# Designing a minibinder against a mosquito galectin

The site on this mosquito (Culicidae) galectin poses a mixed chemical problem. It offers a β-strand edge with backbone groups available for pairing, flanked by aromatic rings and by acidic and basic side chains lying close together. A binder has to accommodate all of these at once.

Target sequence: MSKRPFTAQLPRTPEYGDEILIRGKLKSDARNFSVNFCLPRPAQVPDGQSPPHIAYHFRTIFHDDGSSAVIHNWKNSVWQAETVEENYWMVDRNEKFTLIFRFHEEVFKVFAEDTQHTPDYEFGHQLPVEAITLIELWDDIEYVEEIAFKYRNADR

Starting 91-residue minibinder: MMEEHKEVVKEVAEEKGLEMYVLSEDDDSISLKVVDEDDLDDDDKAYFFYINKVDEGASLEGETARNSLVVPPSPSLSLEKIKDAVERFIQ

This is the structural model for those sequences.
């Protein structure tokens, strides 16, 4: 039986400048970790199935030889073409992590730990950002400490 | 367990000089409002918390005018870590 993901409903329709922060820890022997930005499930699709529409799939994989990678994708009924990049963000699976996603006009921006540097990753918008309603965290997670939603202008 | 999450929220509220009010409580859920006593009727200054019983323990959600928080249920997540998340959320 496959594991259930950790989930969080978005509290409002995303706007450019909004951020999602995830704090947690992967299992020390984690092989896979994924974050999905999901659109609403069509009425015909049962709740027990994978979401058919994923605006951004951010996956980190770890191989037995010690290598690792980040895979970017999106899903429109079927998975699309992957983009593979080096893993810059998850250096030590024994440590807690913070991962931040910012909605920008042309791309998602992904930041490890804080936003005081240039993005570690970017991914172009393939599906409407305003249609995203759910965040899922999948695979080899030990715990999720928090999923925080920061609205643009929150510091006002 | 929901009572443990409720106690964490109460503990942080007291540390921040705020009052915790129970808006509703039943067997499966608890709704809380944390706010300064002087601002009781001002929802824009309040922190709302929602605790729900699930098979693996309890979830905790927080909501304000500026942000929101989800602490998912997990048998591996200690009360200390839950308290840390609540402390970061109540500013």
């Amino acid at each position: 039986m496959s594991k259930r993901p950790f989930t969080a409903q978005l509290p409002r329709t995303p706007e450019y400048g909004d951020e999602i922060l995830i704090r947690g820890k992967l299992k020390s022997d984690a092989r896979n970790f994924s974050v999905n930005f999901c659109l609403p499930r069509p009425a015909q699709v049962p709740d027990g199935q994978s979401p058919p529409h994923i605006a951004y799939h951010f996956r980190t994989i770890f191989h037995d030889d010690g290598s690792s990678a980040v895979i970017h994708n999106w899903k429109n009924s079927v998975w699309q073409a992957e983009t593979v990049e080096e893993n810059y963000w998850m250096v030590d699976r024994n440590e807690k992590f913070t991962l931040i996603f910012r909605f920008h006009e042309e791309v998602f921006k992904v930041f490890a730990e804080d936003t005081q540097h240039t993005p570690d990753y970017e991914f172009g918008h393939q599906l409407p950002v305003e249609a995203i309603t759910l965040i899922e965290l999948w695979d080899d997670i030990e715990y999720v400490e928090e999923i925080a939603f920061k609205y643009r202008n929150a510091d006002r | 367990m929901m009572e443990e999450h409720k106690e964490v929220v109460k503990e942080v509220a007291e540390e921040k000089g705020l009052e915790m009010y129970v808006l509703s409580e039943d067997d499966d859920s608890i709704s809380l409002k944390v706010v300064d006593e002087d601002d009781l009727d001002d929802d824009d200054k309040a922190y709302f918390f929602y605790i729900n019983k699930v098979d693996e323990g309890a979830s905790l959600e927080g909501e304000t005018a500026r942000n929101s928080l989800v602490v998912p249920p997990s048998p591996s997540l200690s009360l200390e870590k839950i308290k840390d998340a609540v402390e970061r959320f109540i500013q």

The binder's strand 5 pairs with the target's backbone at I147 and F149, while its helix 2 lies over target Y143, E145 and E146. All structures here are computer models, and the effects on binding are predicted from them rather than measured. Mutations always refer to the binder, and each step is compared with the best design so far.

## 1. E63S and P72I

E63, in strand 4, only grazes target P11, while loop residue P72 rests against target F6 and V144. The double mutant scores far below the starting design and is dropped. It cannot be placed reliably on the target. Losing proline's rigidity just after the pairing strand may matter, but the two effects are not separable.

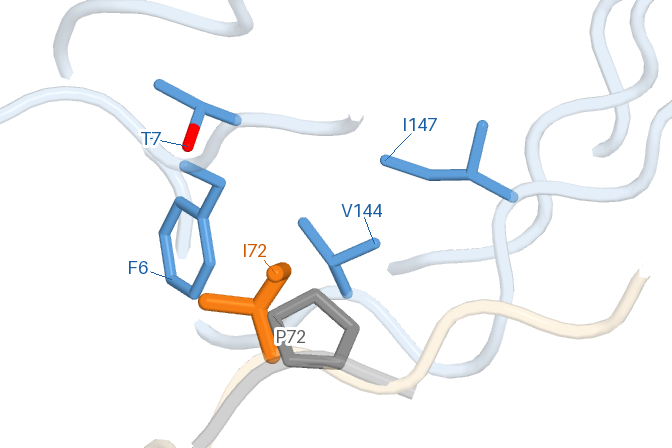
P72I laid onto the earlier pose near target F6, T7, V144 and I147, with the old side chain gray, the new one orange and target residues blue. Dashes in these pictures mark polar contacts in a single prediction; some don't hold up in repeat predictions, and the text doesn't count them.

## 2. N67S and K81N

N67, in strand 5, brushes target F149, K150 and Y151, and K81, in helix 2, leans on target Y143 and E145. This pair ranks better, and both mutations are carried forward. S67 settles against K150, N81 keeps the lysine's partners, and binder S76 now reaches Y143. A short, neutral side chain may suit position 81, with target K96 nearby, though either mutation could be responsible.

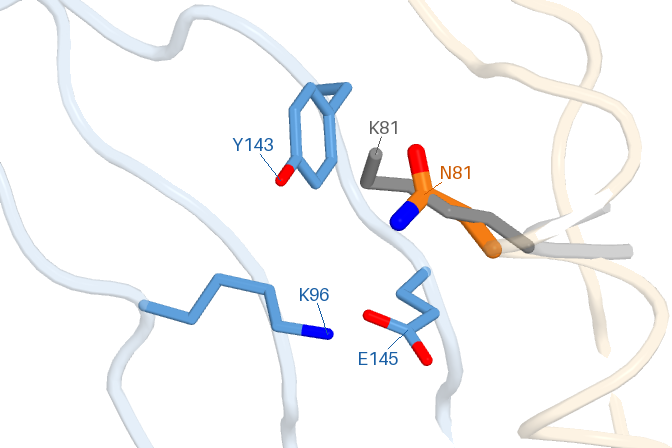
K81N beside target K96, Y143 and E145.

## 3. D84Q and R88L

Both positions are in helix 2. D84 sits near the like-charged target E145, while R88 forms salt bridges to target E145 and E146 and lies against target R23. The variant underperforms badly in silico and is discarded, with no dependable binding geometry. Leucine cannot make salt bridges, which plausibly outweighs any relief from neutralizing D84.

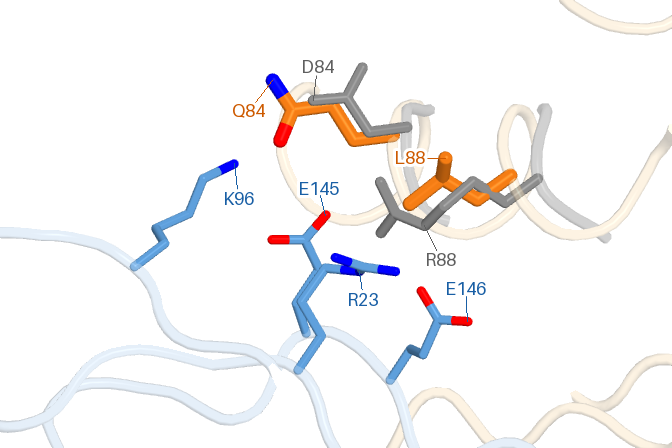
R88L and D84Q with target R23, K96, E145 and E146.

## 4. A65Y and N81Y

Loop residue A65 makes only glancing contact with target Y151, and N81 lies against target Y143 and E145. With tyrosine at both, the design is predicted to bind far worse, so neither is kept. Its placement is uncertain. One or both rings may be too bulky, but there are no contacts to check that against.

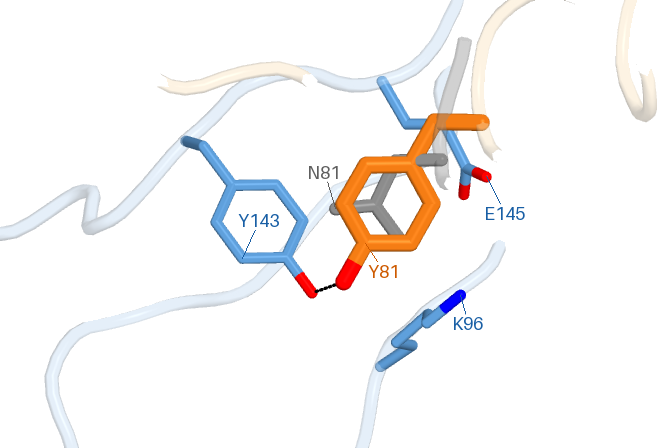
N81Y near target K96, Y143 and E145.

## 5. R66W

R66, in the loop before strand 5, makes a backbone hydrogen bond with target Y151 and touches target A154. The tryptophan variant scores above the best design so far and replaces it. W66 preserves both interactions and adds contact with target R156. The broad, neutral indole probably suits this end of the target better than another positive charge does.

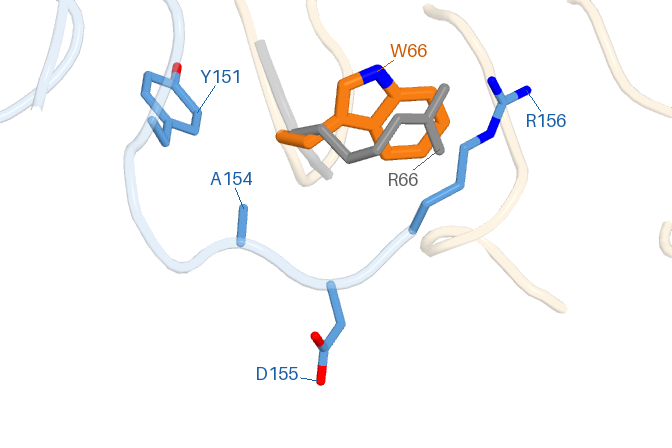
R66W with target Y151, A154, D155 and R156.

## 6. V71N

V71, in strand 5, has only marginal contact with target E145. Asparagine here ranks far worse, so valine stays. The variant has no well-defined position on the target, which so slight a contact does not explain. Valine favors β-structure much more than asparagine does, so it may be holding the pairing strand in shape.

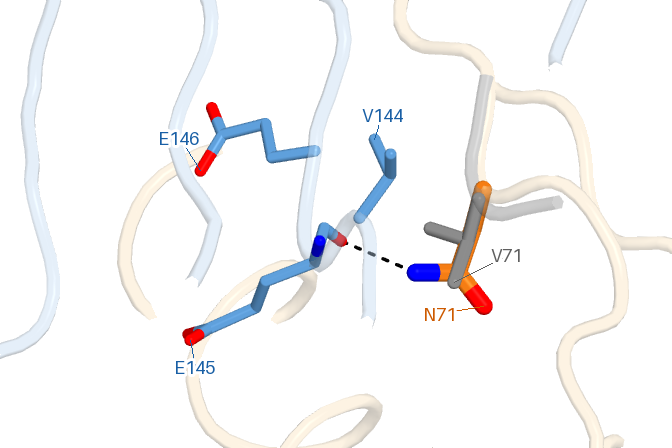
V71N beside target V144, E145 and E146.

## 7. R88V

This mutation alone removes the arginine that bridges target E145 and E146. The result scores far below the best design so far and is set aside. No trustworthy complex emerges. Arginine's long, charged side chain appears to anchor helix 2 despite the neighboring positive charge of target R23, although valine's low helix propensity could also contribute.

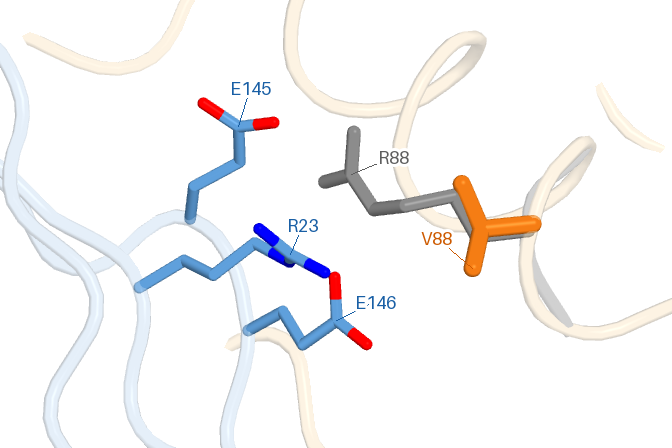
R88V laid onto the earlier pose, with target R23, E145 and E146.

## 8. Y47F and R88P

Y47, in strand 3, hydrogen-bonds to target R156, and R88 holds the two target glutamates. Predicted binding is far worse, and both mutations are rejected. F47, lacking the hydroxyl, has no consistent partner, and P88 merely skims R23. Binder D84 gains a salt bridge to target K96, but binder E63 loses a hydrogen bond to target Y151 and binder L77 leaves E145. Besides removing the charge, proline probably distorts the helix.

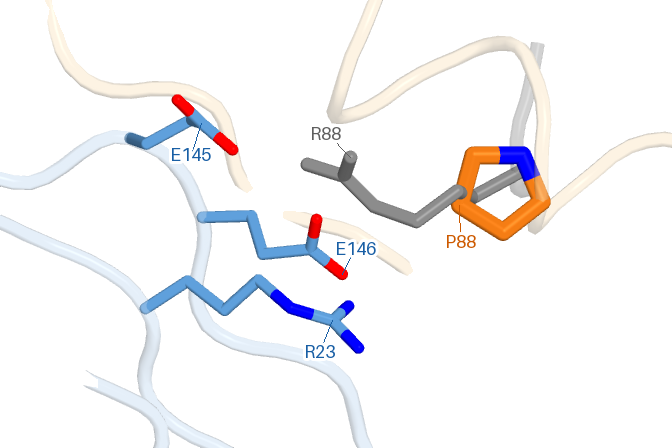
R88P with target R23, E145 and E146.

## 9. S76N and D84S

Loop residue S76 touches target E142 and Y143, and D84 still sits near target E145. The pair outperforms the best design so far in silico, and both are adopted. N76 adds a hydrogen bond to the backbone of E142, S84 only brushes E145, and binder S74 comes to rest on target F6. The added bond and the reduced repulsion are both plausible contributors.

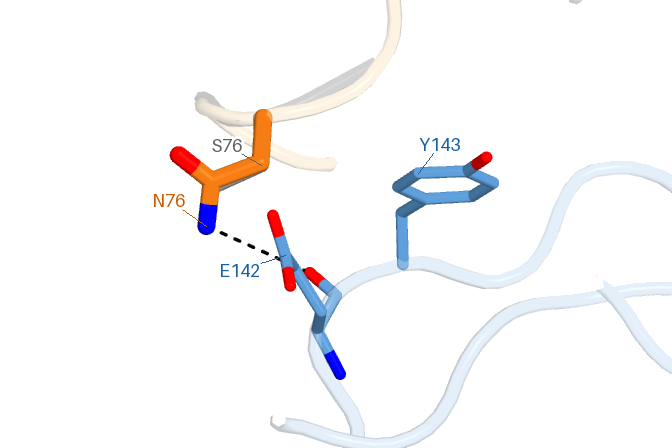
S76N beside target E142 and Y143.

## 10. N81L and S84D

N81 now hydrogen-bonds to target E145 as well as touching it and Y143, while S84 hardly reaches E145. This variant ranks worse and is not retained. L81 keeps the packing but cannot hydrogen-bond, and D84 puts a negative charge back beside E145. Either could account for the drop, as both make the glutamate's surroundings less favorable.

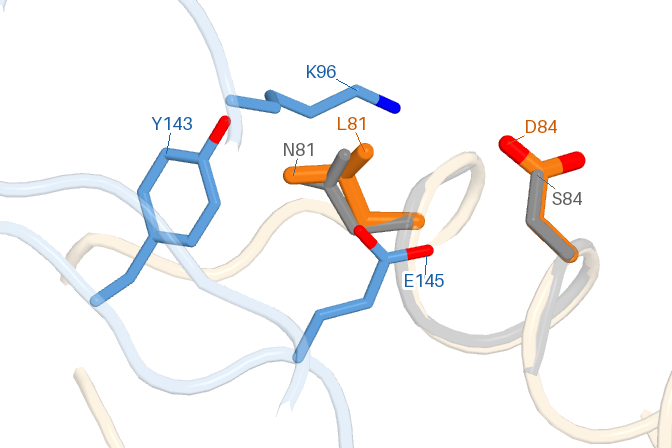
N81L and S84D near target K96, Y143 and E145.

## 11. P72I and R88Y

P72 sits against target F6 and V144, and R88 pairs with target E145 and E146. The combination is predicted to bind far worse and is abandoned. The binder docks differently: I72 contacts target A8 and I147, with a backbone hydrogen bond to the latter. Y88 hydrogen-bonds to target E19 and also meets L21, I100 and K150. These new contacts apparently cannot compensate for the original arrangement.

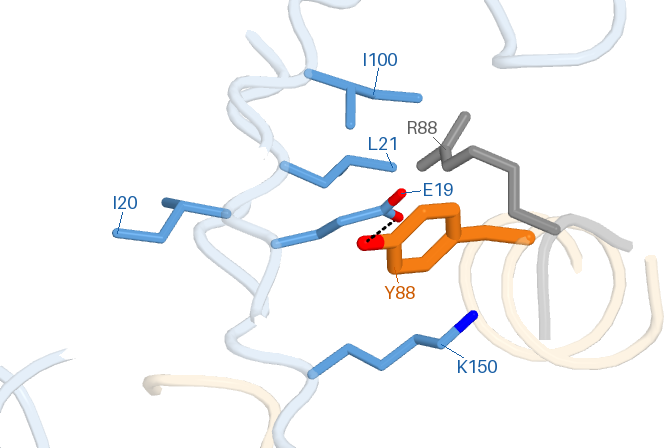
R88Y with the old binder laid onto the new pose, near target E19, I20, L21, I100 and K150.

## 12. S67Q and N81R

S67 now makes only light contact with target F149, K150 and Y151, and N81 hydrogen-bonds to target E145. Lengthening both gives a design that scores below the best so far, so neither change stays. Q67 gains nothing, though binder W66 picks up contact with target A154. R81 hydrogen-bonds to Y143 instead of E145 and brings its charge close to target K96, a possible source of the penalty.

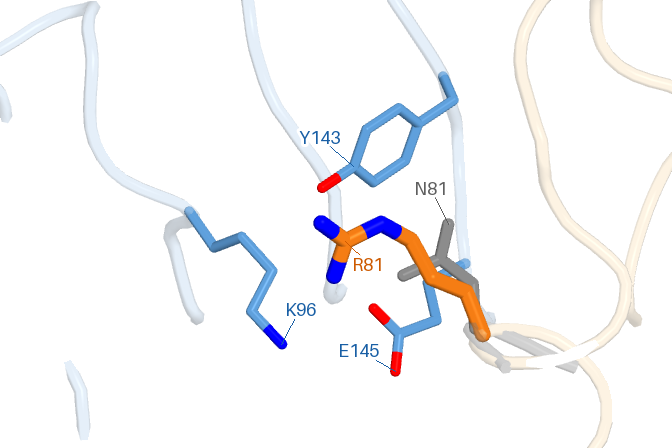
N81R with target K96, Y143 and E145.

## 13. S68I and P73K

S68, in strand 5, touches target P11 and pairs with the backbone of target F149, while loop residue P73 grazes target F6. The variant underperforms in silico and is dropped. I68 adds packing against F149, K73 remains peripheral, and binder S74 gains a hydrogen bond to the backbone of target V144. However, the bonds from binder E63 to Y151 and binder N76 to E142 disappear, suggesting a costly shift in fit.

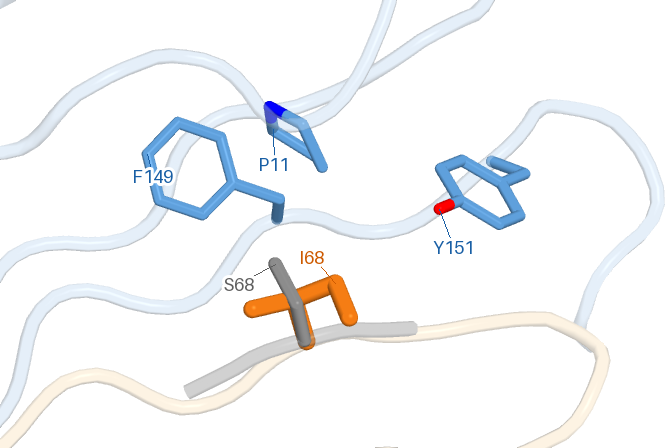
S68I beside target P11, F149 and Y151.

## 14. E63Q and R88K

E63 hydrogen-bonds to target Y151, and R88 bridges target E145 and E146. Conservative as they look, these mutations rank far worse and are discarded. Q63 has no lasting target contact, and K88 stays beside target R23 without forming either salt bridge. Positive charge alone may be insufficient without arginine's reach and forked geometry, though the loss at 63 could share the blame.

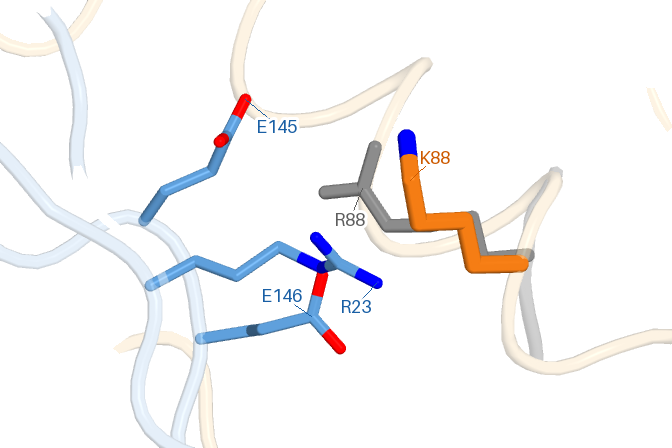
R88K with target R23, E145 and E146.

## 15. W66K and S74M

W66 makes its backbone hydrogen bond with target Y151, and loop residue S74 touches target F6. The pair scores far below the best design so far and goes no further. K66 keeps that bond and touches target A154, while M74 spreads across F6, Y143 and V144. Meanwhile, binder V70, N76 and N81 lose packing with target A8, E142 and Y143, respectively. Methionine may displace its neighbors, and lysine restores the charge removed in step 5.

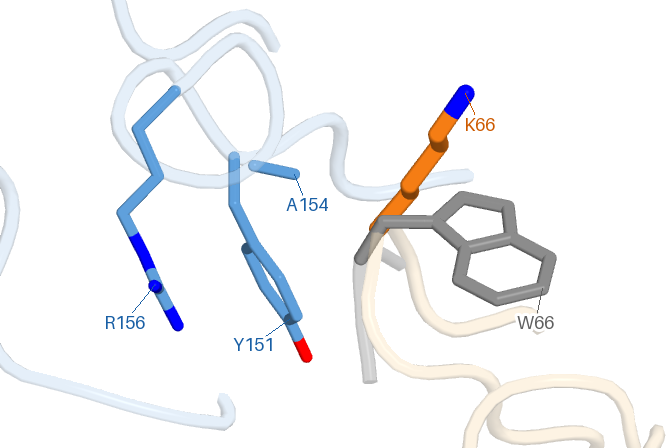
W66K near target Y151, A154 and R156.

## 16. S67N and S68G

S67 skims target F149, K150 and Y151, while S68 touches target P11 and pairs with F149. This design is predicted to bind worse, so both serines remain. N67 is just as peripheral, and G68 keeps the backbone bond but loses P11. Binder V70 gains contact with F149, while binder E63 loses its bond to Y151. Glycine's flexibility may loosen the strand.

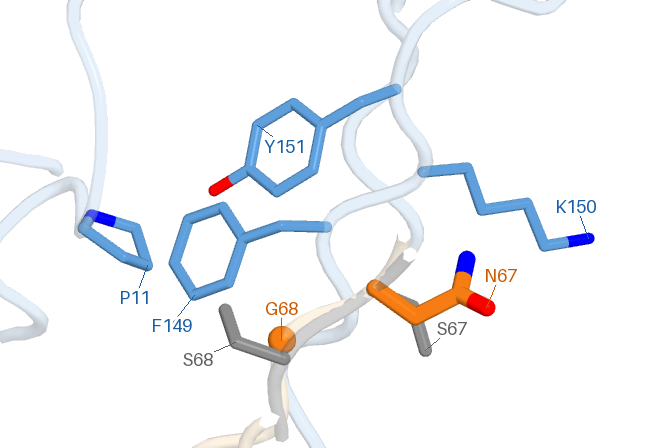
S68G and S67N with target P11, F149, K150 and Y151.

## 17. R88V

The mutation from step 7 returns, now alongside N76 and S84, with R88 still bridging target E145 and E146. Again it ranks far worse and is rejected, with no reliable docking. The gains from step 9 evidently cannot make up for the arginine.

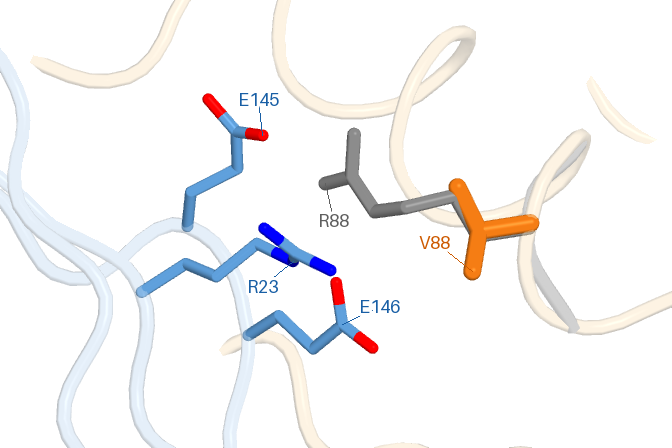
R88V laid onto the earlier pose beside target R23, E145 and E146.

## What this target wants from a binder

The best design overall comes from step 9 and carries R66W, N67S, S76N, K81N and D84S. It ranks far better than the start, and its interface is modelled with confidence.

Final sequence: MMEEHKEVVKEVAEEKGLEMYVLSEDDDSISLKVVDEDDLDDDDKAYFFYINKVDEGASLEGETAWSSLVVPPSPNLSLENIKSAVERFIQ

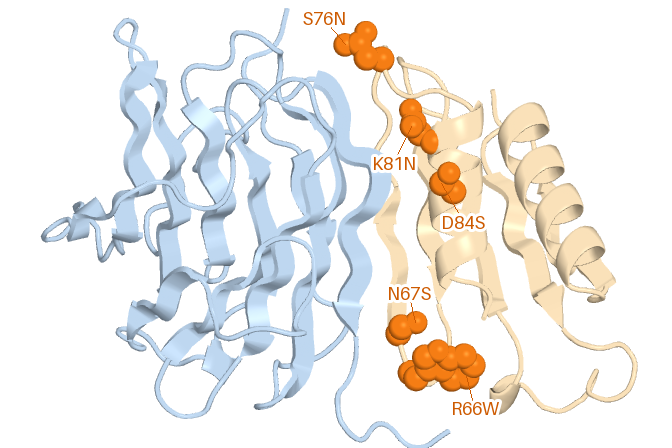
The final complex, with the target pale blue, the binder pale orange and side chains that differ from the start as orange spheres.

The predictions favor a well-ordered binder strand whose backbone, at W66, S68 and V70, pairs with target Y151, F149 and I147. They prefer tryptophan to arginine at 66 and valine to asparagine at 71. Binder L69, P72 and L77 supply nonpolar packing, though none is tested alone.

On helix 2, the predictions strongly favor arginine at 88, bridging target E145 and E146. Every variant lacking it fares far worse, including the one with lysine. Evidence from paired mutations also supports small, neutral, polar residues nearby: N76 for the backbone of target E142, N81 for target E145, and serine at 74 and 84. It likewise supports keeping binder E63 for target Y151.

The modelled results argue against an acid at 84, a bulky or positive residue at 81, and glycine in the pairing strand. They also caution against extra hydrophobic contact that comes at the expense of existing hydrogen bonds and packing.